The target is bacterial 8-oxo-dGTP diphosphatase: MITVVAAIIRQDNTILLTRRKQGQWLAGYWEFPGSKLEDVETLQACLEREIHEELRLTVQAGDVVSTNIHTYDHATIRLVALETTIKEGSPVLTVHDDMAWVPVSRLLNYQLAPADIPVAQMLADR

The starting nanobody, numbered sequentially along the chain: EVQLVESGGGLVQPGGSLRLSCAASGFTFSRSTMAWFRQAPGKEREFVAESVDADFSHYGASVVGRFTMSRDDSKNTVYLQMNSLRAEDTAVYYCAAGRFRSRSSNFEYWGQGTLVTVSS

Here is the predicted structure of the unmutated complex.
Amino acid sequence: MITVVAAIIRQDNTILLTRRKQGQWLAGYWEFPGSKLEDVETLQACLEREIHEELRLTVQAGDVVSTNIHTYDHATIRLVALETTIKEGSPVLTVHDDMAWVPVSRLLNYQLAPADIPVAQMLADR
Amino acid sequence: EVQLVESGGGLVQPGGSLRLSCAASGFTFSRSTMAWFRQAPGKEREFVAESVDADFSHYGASVVGRFTMSRDDSKNTVYLQMNSLRAEDTAVYYCAAGRFRSRSSNFEYWGQGTLVTVSS
């Protein structure tokens, strides 16, 4: 089992979703942007590093808002979602092929990666 | 210089098995997501499998349960064990490499490919 950290990046009443590029597993599915946690990183450090690398954003990671375990074919992940505040910049896609600022109530209208659905459901139920 | 060299392709009968290898050099193998893709004539390149970690793999729907990807970080090599081969598995198989930290992969490096033909 690996730990994946995902960013809940808010702008006004919307949350950032990003779409996985073609030519990879779950191509075309939408996800909260994030990273595999490395052994020596805190959850917050991992997320801040990766968001800067893949979206060119300087962010501050906050509290955990959701943790869920999801089993794919030959992989099990622990998905940890963190509240995330933009400190500087606007998103620039480097590894994704699309992005959207989505009202919380419409998150489940997107074809989300299976592991991300519980996170989106929790956010939408609030 | 980054190099990915596939080997092990060939002619095999339906129902047979084949093991592909990809030897990698010129980058930090242990920190990379390694993947297999395939391309049949006249079709778009198709995702086959990826290895995010030594014990973590994901598979395309058309091959799950039949193909197994593995990696040996000490030899900078990935493998694709292909079992229960079918005619539709006929393709050139490509090895690819990208950053393994991100949830989404961007495969920057590609091999030349190795041909697999499944035919009587």
């Amino acid at each position: 089992m690996i730990t994946v950290v995902a960013a809940i990046i808010r702008q006004d009443n919307t949350i950032l979703l990003t779409r996985r590029k073609q030519g990879q597993w779950l191509a075309g599915y939408w996800e909260f942007p994030g990273s595999k946690l490395e052994d020596v990183e805190t959850l917050q450090a991992c997320l801040e590093r990766e968001i800067h690398e893949e979206l060119r954003l300087t962010v501050q990671a906050g509290d955990v808002v959701s943790t869920n375990i999801h089993t794919y074919d030959h992989a099990t992940i622990r998905l940890v979602a963190l509240e995330t505040t933009i400190k500087e910049g606007s998103p620039v896609l480097t590894v994704h092929d699309d992005m959207a600022w989505v009202p919380v109530s419409r998150l489940l209208n997107y074809q989300l990666a299976p592991a991300d659905i519980p996170v989106a459901q929790m956010l939408a139920d609030r | 210089e980054v190099q990915l060299v596939e080997s092990g392709g060939g002619l095999v009968q339906p129902g047979g098995s084949l093991r592909l290898s990809c030897a990698a050099s010129g980058f930090t193998f242990s920190r990379s997501t390694m993947a297999w893709f395939r391309q049949a004539p006249g079709k778009e390149r198709e995702f086959v499998a990826e290895s995010v970690d030594a014990d973590f793999s994901h598979y395309g729907a058309s091959v799950v349960g039949r193909f197994t990807m593995s990696r040996d970080d000490s030899k900078n090599t990935v493998y694709l064990q292909m079992n229960s081969l079918r005619a539709e598995d006929t393709a050139v198989y490509y090895c690819a490499a990208g950053r393994f930290r991100s949830r989404s992969s961007n495969f920057e490096y590609w091999g030349q490919g190795t041909l697999v033909t499944v035919s009587s």

All structures and binding outcomes here are predictions from modeled interfaces, not measurements.

## Mutant 1: positions 55, 102 and 105

With D55->L/S102->V/S105->G, the nanobody was predicted to bind worse than the starting design. In CDR2, D55 had only grazed target H74. In CDR3, S102 had hydrogen bonded to target E54, and the backbone of S105 to target Q24.

The mutant could not be placed on the target with confidence, so there were no new contacts to compare. Valine lacks serine's hydroxyl and adds a branch next to the backbone, which may have been a poor fit at 102, but the other mutations could also have contributed. The starting design remained the running best.

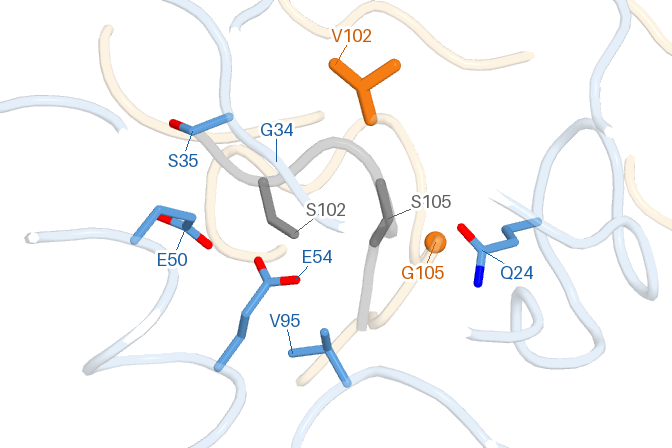
S102->V/S105->G laid onto the earlier pose near target Q24, E50 and E54, with old side chains in gray, new ones in orange and target residues in blue. In every panel, a dashed line is a polar contact in that particular model; only those that persist from model to model count as bonds in the text.

## Mutant 2: positions 59 and 105

Y59->T/S105->L was expected to reduce affinity. Binder Y59 in CDR2 had rested against target H74, and threonine is probably too short to replace that ring. Leucine put a bulky hydrophobic group at 105, where the backbone had bonded to target Q24. No reliable pose emerged to show which mattered, and neither mutation was kept.

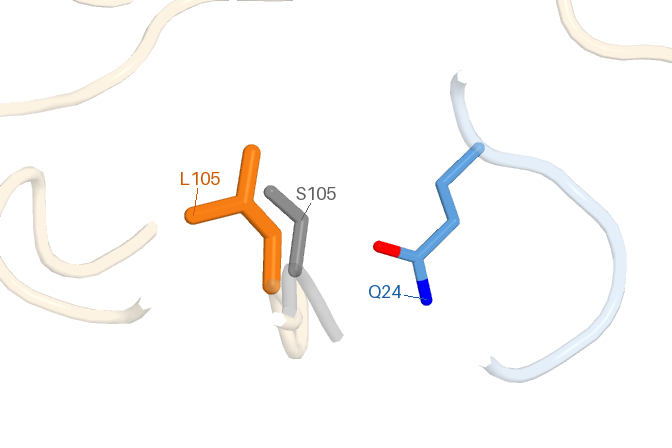
S105->L beside target Q24.

## Mutant 3: positions 50 and 56

The CDR2 pair E50->N/F56->H gave what was expected to be a weaker binder. The nanobody's E50 had made only glancing contact with target W25, whereas F56 had covered a hydrophobic patch formed by target I2, A75 and I77.

Histidine is smaller and more polar than phenylalanine, so it plausibly suited that patch less well. With the binding mode uncertain, though, its effect could not be separated from the loss of charge at 50. The starting design stayed in place.

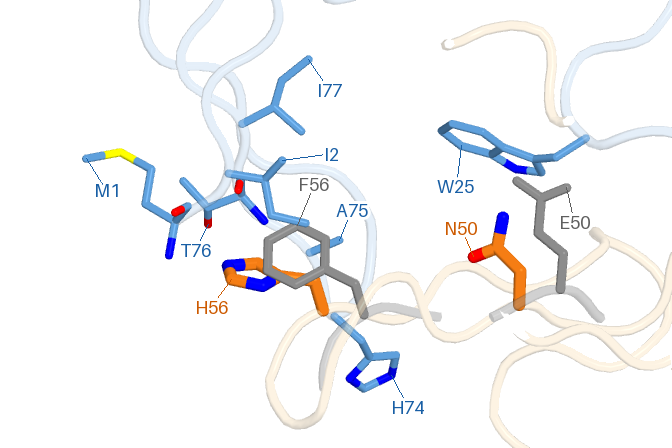
F56->H/E50->N with target I2, W25, A75 and I77.

## Mutant 4: positions 58, 102 and 104

H58->N/S102->G/S104->N was predicted to bind far better than the starting design. In CDR2, N58 lay against target W25 just as histidine had. G102 gave up serine's hydrogen bond to target E54 and used its backbone instead, bonding to target E50 and to the backbone of target K36. N104 leaned on target Q24, where serine had bonded to target E31 and H96.

The rest of the interface shifted too. Binder F56 reached target W25, F100 reached target I2, and S57 formed a backbone hydrogen bond with target H74. Binder F37 left target G23, and the salt bridges from binder D53 to target K36 and from binder R99 to target E53 were lost.

Glycine may have let CDR3 settle closer to the target strand, although no mutant tested it alone. All three mutations were carried forward as the new running best.

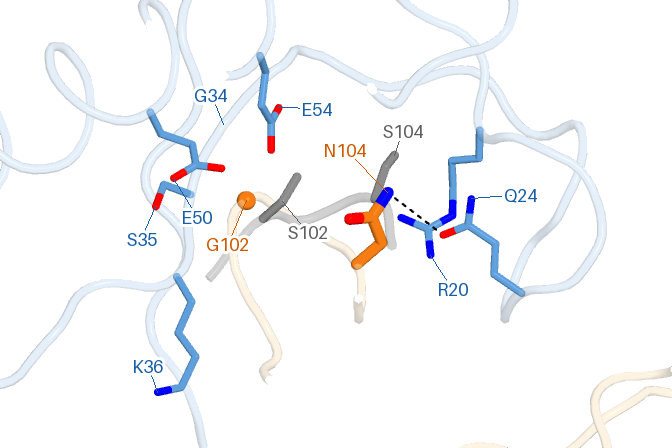
S102->G/S104->N with target Q24, K36, E50 and E54.

## Mutant 5: positions 100 and 108

Adding F100->L/E108->Y in CDR3 was expected to enhance affinity. Phenylalanine at 100 had touched target I2 and K36, and leucine kept only K36. Position 108 had no persistent contact with the target as either residue.

Elsewhere, binder F37 returned to target G23, the salt bridge from binder D53 to target K36 re-formed, and framework V64 met target D73. The contacts of binder F56 with target W25 and of binder S57 with the H74 backbone disappeared. Any benefit therefore looked indirect, perhaps a change in how the loop sat. This mutant became the running best.

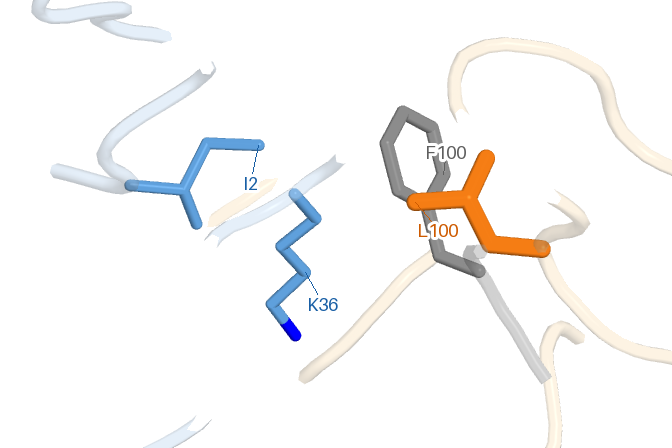
F100->L beside target I2 and K36.

## Mutant 6: position 106

The single CDR3 mutation N106->I was predicted to improve binding. Asparagine had hydrogen bonded to target K21, while isoleucine merely brushed target V95. The backbone of binder S105 lost its bond to K21 as well.

The gain appeared at binder R103, which picked up a backbone-to-backbone hydrogen bond with target G34 and a contact with target S35. One reading is that releasing K21 let the loop seat its arginine better, and that this was worth more than the bonds given up. I106 joined the running best.

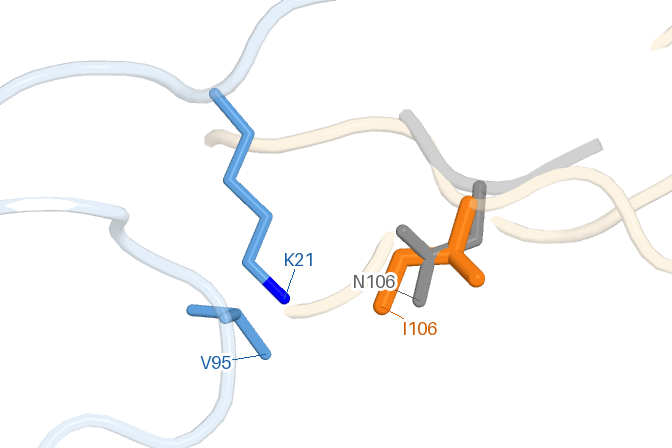
N106->I with target K21 and V95.

## Mutant 7: positions 101, 102 and 107

R101->K/G102->L/F107->Q, all in CDR3, was expected to be a much weaker binder than the running best. Binder R101 had lain against target V95, F107 had skimmed target G23, and G102 had made its backbone bonds to target K36 and E50.

The model found no convincing placement for the mutant. Lysine preserves the charge at 101, so the more likely trouble was a leucine side chain where glycine had sat close to the target, or the loss of the ring at 107. The mutant was dropped.

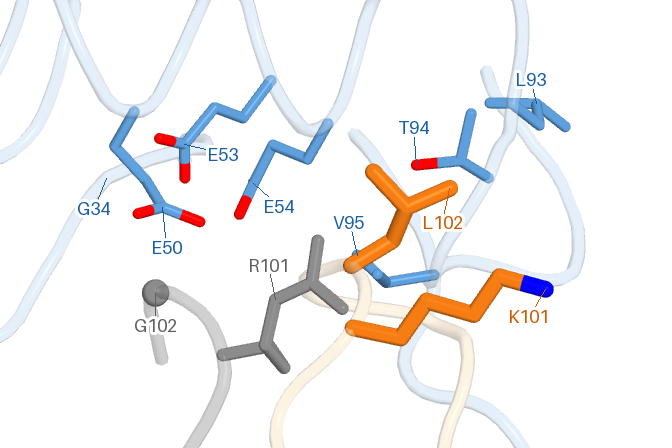
R101->K/G102->L laid onto the earlier pose near target G34, E50, E54 and V95.

## Mutant 8: positions 50 and 59

A large drop in affinity was predicted for E50->Y/Y59->E in CDR2. Tyrosine replaced the binder glutamate at the edge of target W25, and glutamate replaced the ring that had lain on target H74.

The pose was too uncertain to read. An acid at 59 may have been unwelcome so near target D73, but mutants 2 and 3 had each altered one of these positions and also lost ground, so both remained suspect. Neither mutation was retained.

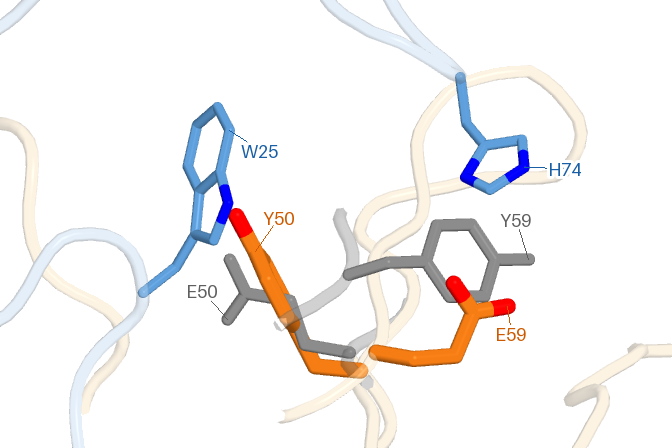
Y59->E/E50->Y with target W25 and H74.

## Mutant 9: positions 31, 57 and 101

R31->T/S57->T/R101->I was predicted to bind about as well as the running best. Position 31 in CDR1 made no lasting target contact before or after, and T57 stayed in the same light contact with target H74 and A75 as serine. I101 kept arginine's contact with target V95 and added target E53.

Binder F56 regained target W25, while binder R103 lost target S35. These positions seemed fairly tolerant, and neither replaced arginine appeared essential, though opposing effects could have canceled. The running best was unchanged.

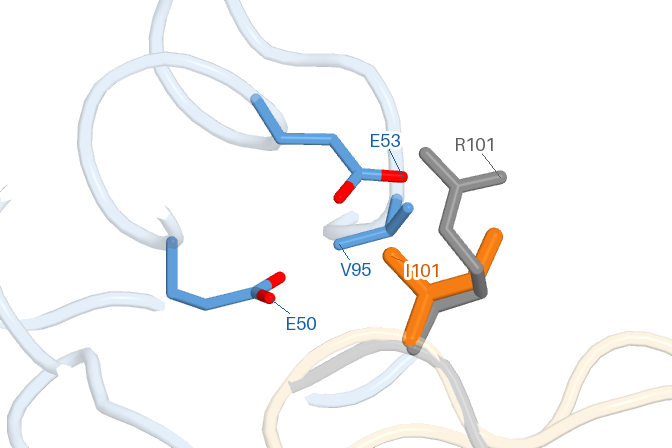
R101->I with target E50, E53 and V95.

## Mutant 10: positions 57 and 100

For S57->T/L100->E, the prediction was much worse binding. T57 still grazed target H74 but no longer A75. E100 turned leucine's nonpolar contact with target K36 into a salt bridge, yet binder G102 lost its backbone bond to that same lysine, and binder R103 lost target S35.

Since T57 had been tolerated in mutant 9, glutamate was the likelier cause. An exposed salt bridge often gains little over solvation, and this one apparently came at the cost of the loop's backbone pairing. The mutant was discarded.

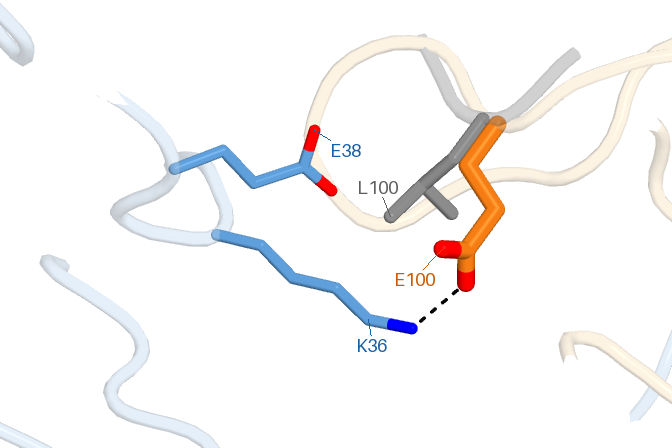
L100->E near target K36 and E38.

## Mutant 11: positions 56 and 104

F56->L/N104->A was expected to reduce affinity sharply. Binder L56 touched only target I2, leaving A75 and I77 uncovered. In the running best, binder N104 had come to hydrogen bond with target Q24, E31 and H96, whereas alanine could only rest against target R20 and Q24.

Binder R103 also lost its G34 backbone pairing and its S35 contact, and sat close to the like charge of target R20. Both the smaller hydrophobic footprint and the missing polar bonds could account for the result. F56 and N104 stayed.

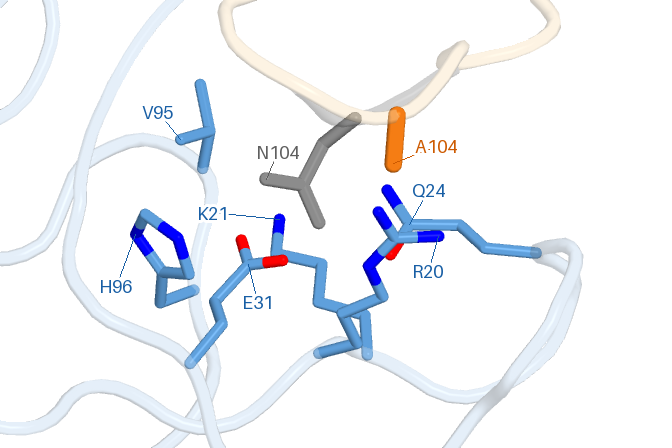
N104->A with target R20, Q24, E31 and H96.

## Mutant 12: position 50

On its own, E50->M in the nanobody's CDR2 was predicted to make binding far worse. The glutamate had hardly touched target W25, yet the methionine mutant had no trustworthy pose.

The contacts did not explain this. Asparagine and tyrosine here had also appeared in losing mutants, so the glutamate may have supported the nanobody's own loop structure. It was left in place.

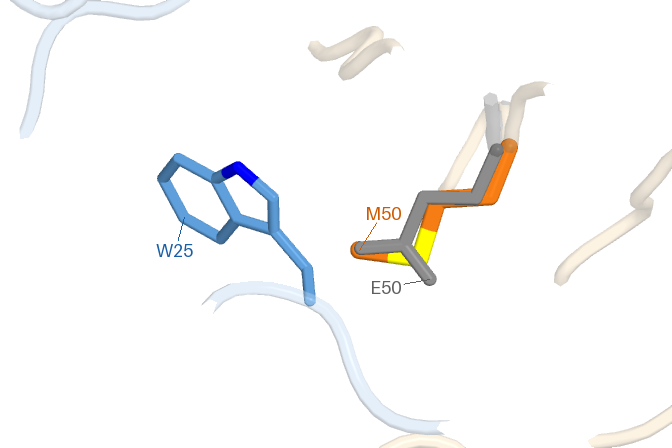
Binder E50->M beside target W25.

## Mutant 13: position 104

Lengthening a CDR3 side chain with N104->Q was expected to give a weaker binder. Glutamine kept the hydrogen bonds to target Q24 and H96, added bonds to the backbones of target K21 and V95, and pressed against target R20 and H96. However, it lost asparagine's bond to target E31.

Next door, binder R103 again lost its backbone pairing with target G34 and its contact with S35. The extra methylene probably nudged the loop out of position, so a richer set of local contacts did not help. N104 was retained.

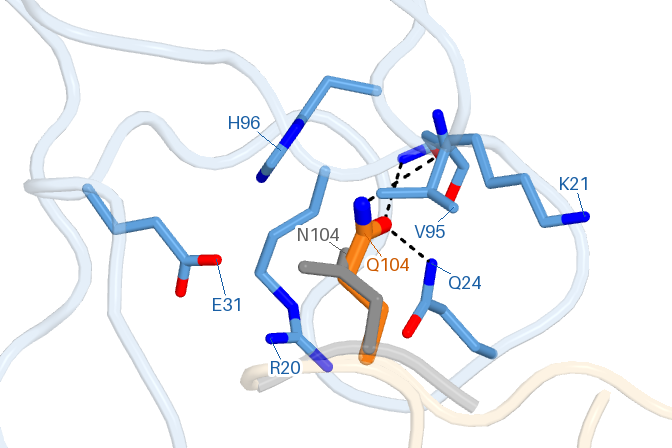
N104->Q with target R20, K21, Q24, E31, V95 and H96.

## Mutant 14: positions 103, 105 and 106

R103->M/S105->E/I106->T was predicted to bind far worse than the running best. Binder R103 had formed salt bridges with target E31 and D116, hydrogen bonds involving target R20, F32 and G34, and close contacts with target V4 and S35. By comparison, S105 had offered a backbone bond to target Q24, and I106 a faint touch on target V95.

No dependable pose was found. Methionine mimics arginine's aliphatic stem but not its charged head, making it the leading suspect, although it was not tested alone. None of these mutations was kept.

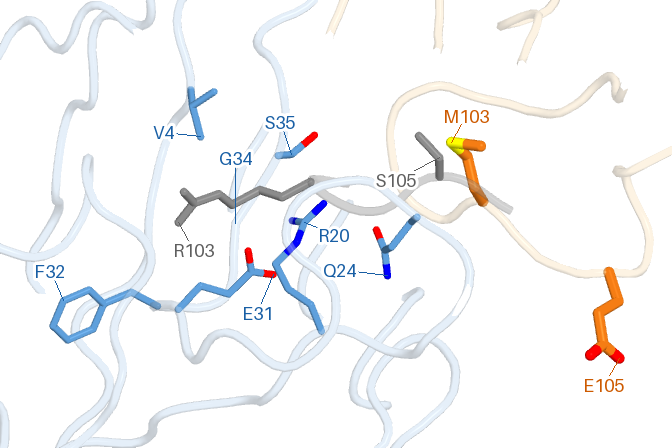
R103->M/S105->E laid onto the earlier pose near target V4, Q24, E31, F32 and G34.

## Mutant 15: positions 58, 100 and 103

Affinity was expected to fall steeply with N58->L/L100->Y/R103->N. Binder N58 had contacted target W25, L100 had contacted target K36, and R103 had reached the acidic pair E31 and D116 on the target.

The mutant's placement was unresolved. Asparagine is neutral and much shorter than arginine, so it could not have reproduced those salt bridges, and the other two mutations could not be judged separately. The running best stood.

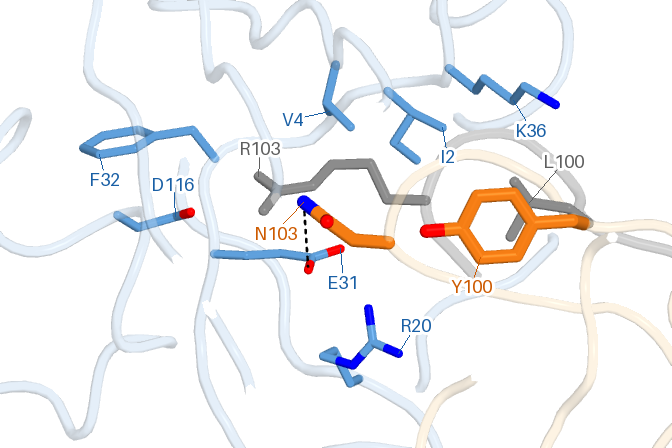
R103->N/L100->Y with target I2, E31, K36 and D116.

## Mutant 16: positions 101, 102 and 103

R101->P/G102->S/R103->Q was expected to be a far weaker binder. This CDR3 stretch had touched target V95, paired with the backbone of target G34 and K36, and supplied the charge for target E31 and D116.

Again, no credible pose emerged. Proline restricts the backbone, serine undid the glycine at 102, and glutamine removed the charge at 103, so any of them could have disrupted the fit. The mutant was not carried forward.

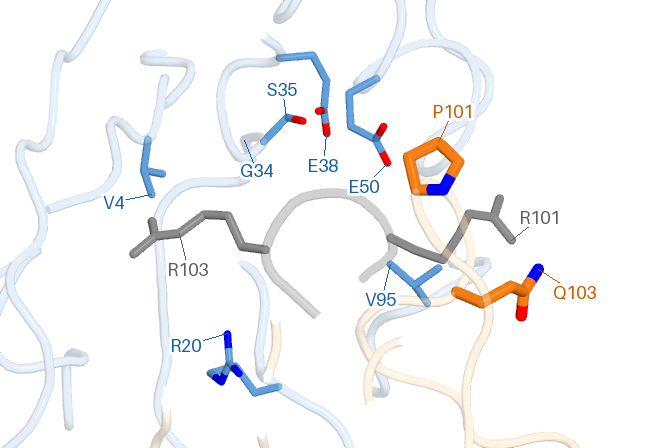
R103->Q/R101->P laid onto the earlier pose near target V4, G34, S35, E50 and V95.

## The final design

The overall best was mutant 6, which carried H58->N/F100->L/S102->G/S104->N/N106->I/E108->Y. It had a confidently modeled interface and was predicted to bind far better than the starting design.

Its sequence: EVQLVESGGGLVQPGGSLRLSCAASGFTFSRSTMAWFRQAPGKEREFVAESVDADFSNYGASVVGRFTMSRDDSKNTVYLQMNSLRAEDTAVYYCAAGRLRGRNSIFYYWGQGTLVTVSS

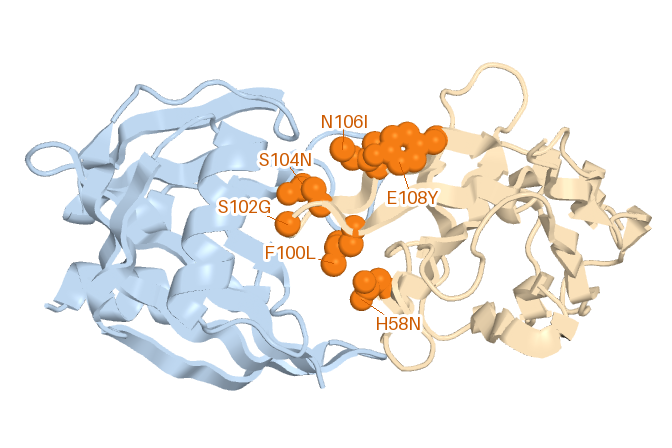
The whole final complex, with the target in pale blue, the binder in pale orange and side chains that differ from the start as orange spheres.

The predictions favor a binder built around CDR3, with R103 reaching target E31 and D116 and the loop backbone pairing with target G34 and K36. Around that arginine, they favor leucine at 100, glycine at 102, asparagine at 104 for target Q24, E31 and H96, and isoleucine over asparagine at 106. Of these, only the choices at 104 and 106 were tested singly.

Outside CDR3, the modeled interface relies on aromatic side chains: binder F56 on target I2, A75 and I77, Y59 on H74, and framework F37 and F47 on the G23 to W25 loop. Binder N58 also meets target W25, and binder D53 supplies an acid for target K36. Binder positions 31, 57 and 101 appear to allow some variation.

The predictions argue against replacing binder E50 or R103, shrinking the rings at 56 and 59, adding bulk at 102 or 104, or putting an acid at 100. They also disfavor gaining a salt bridge or hydrogen bond at the expense of CDR3's backbone pairing with the target.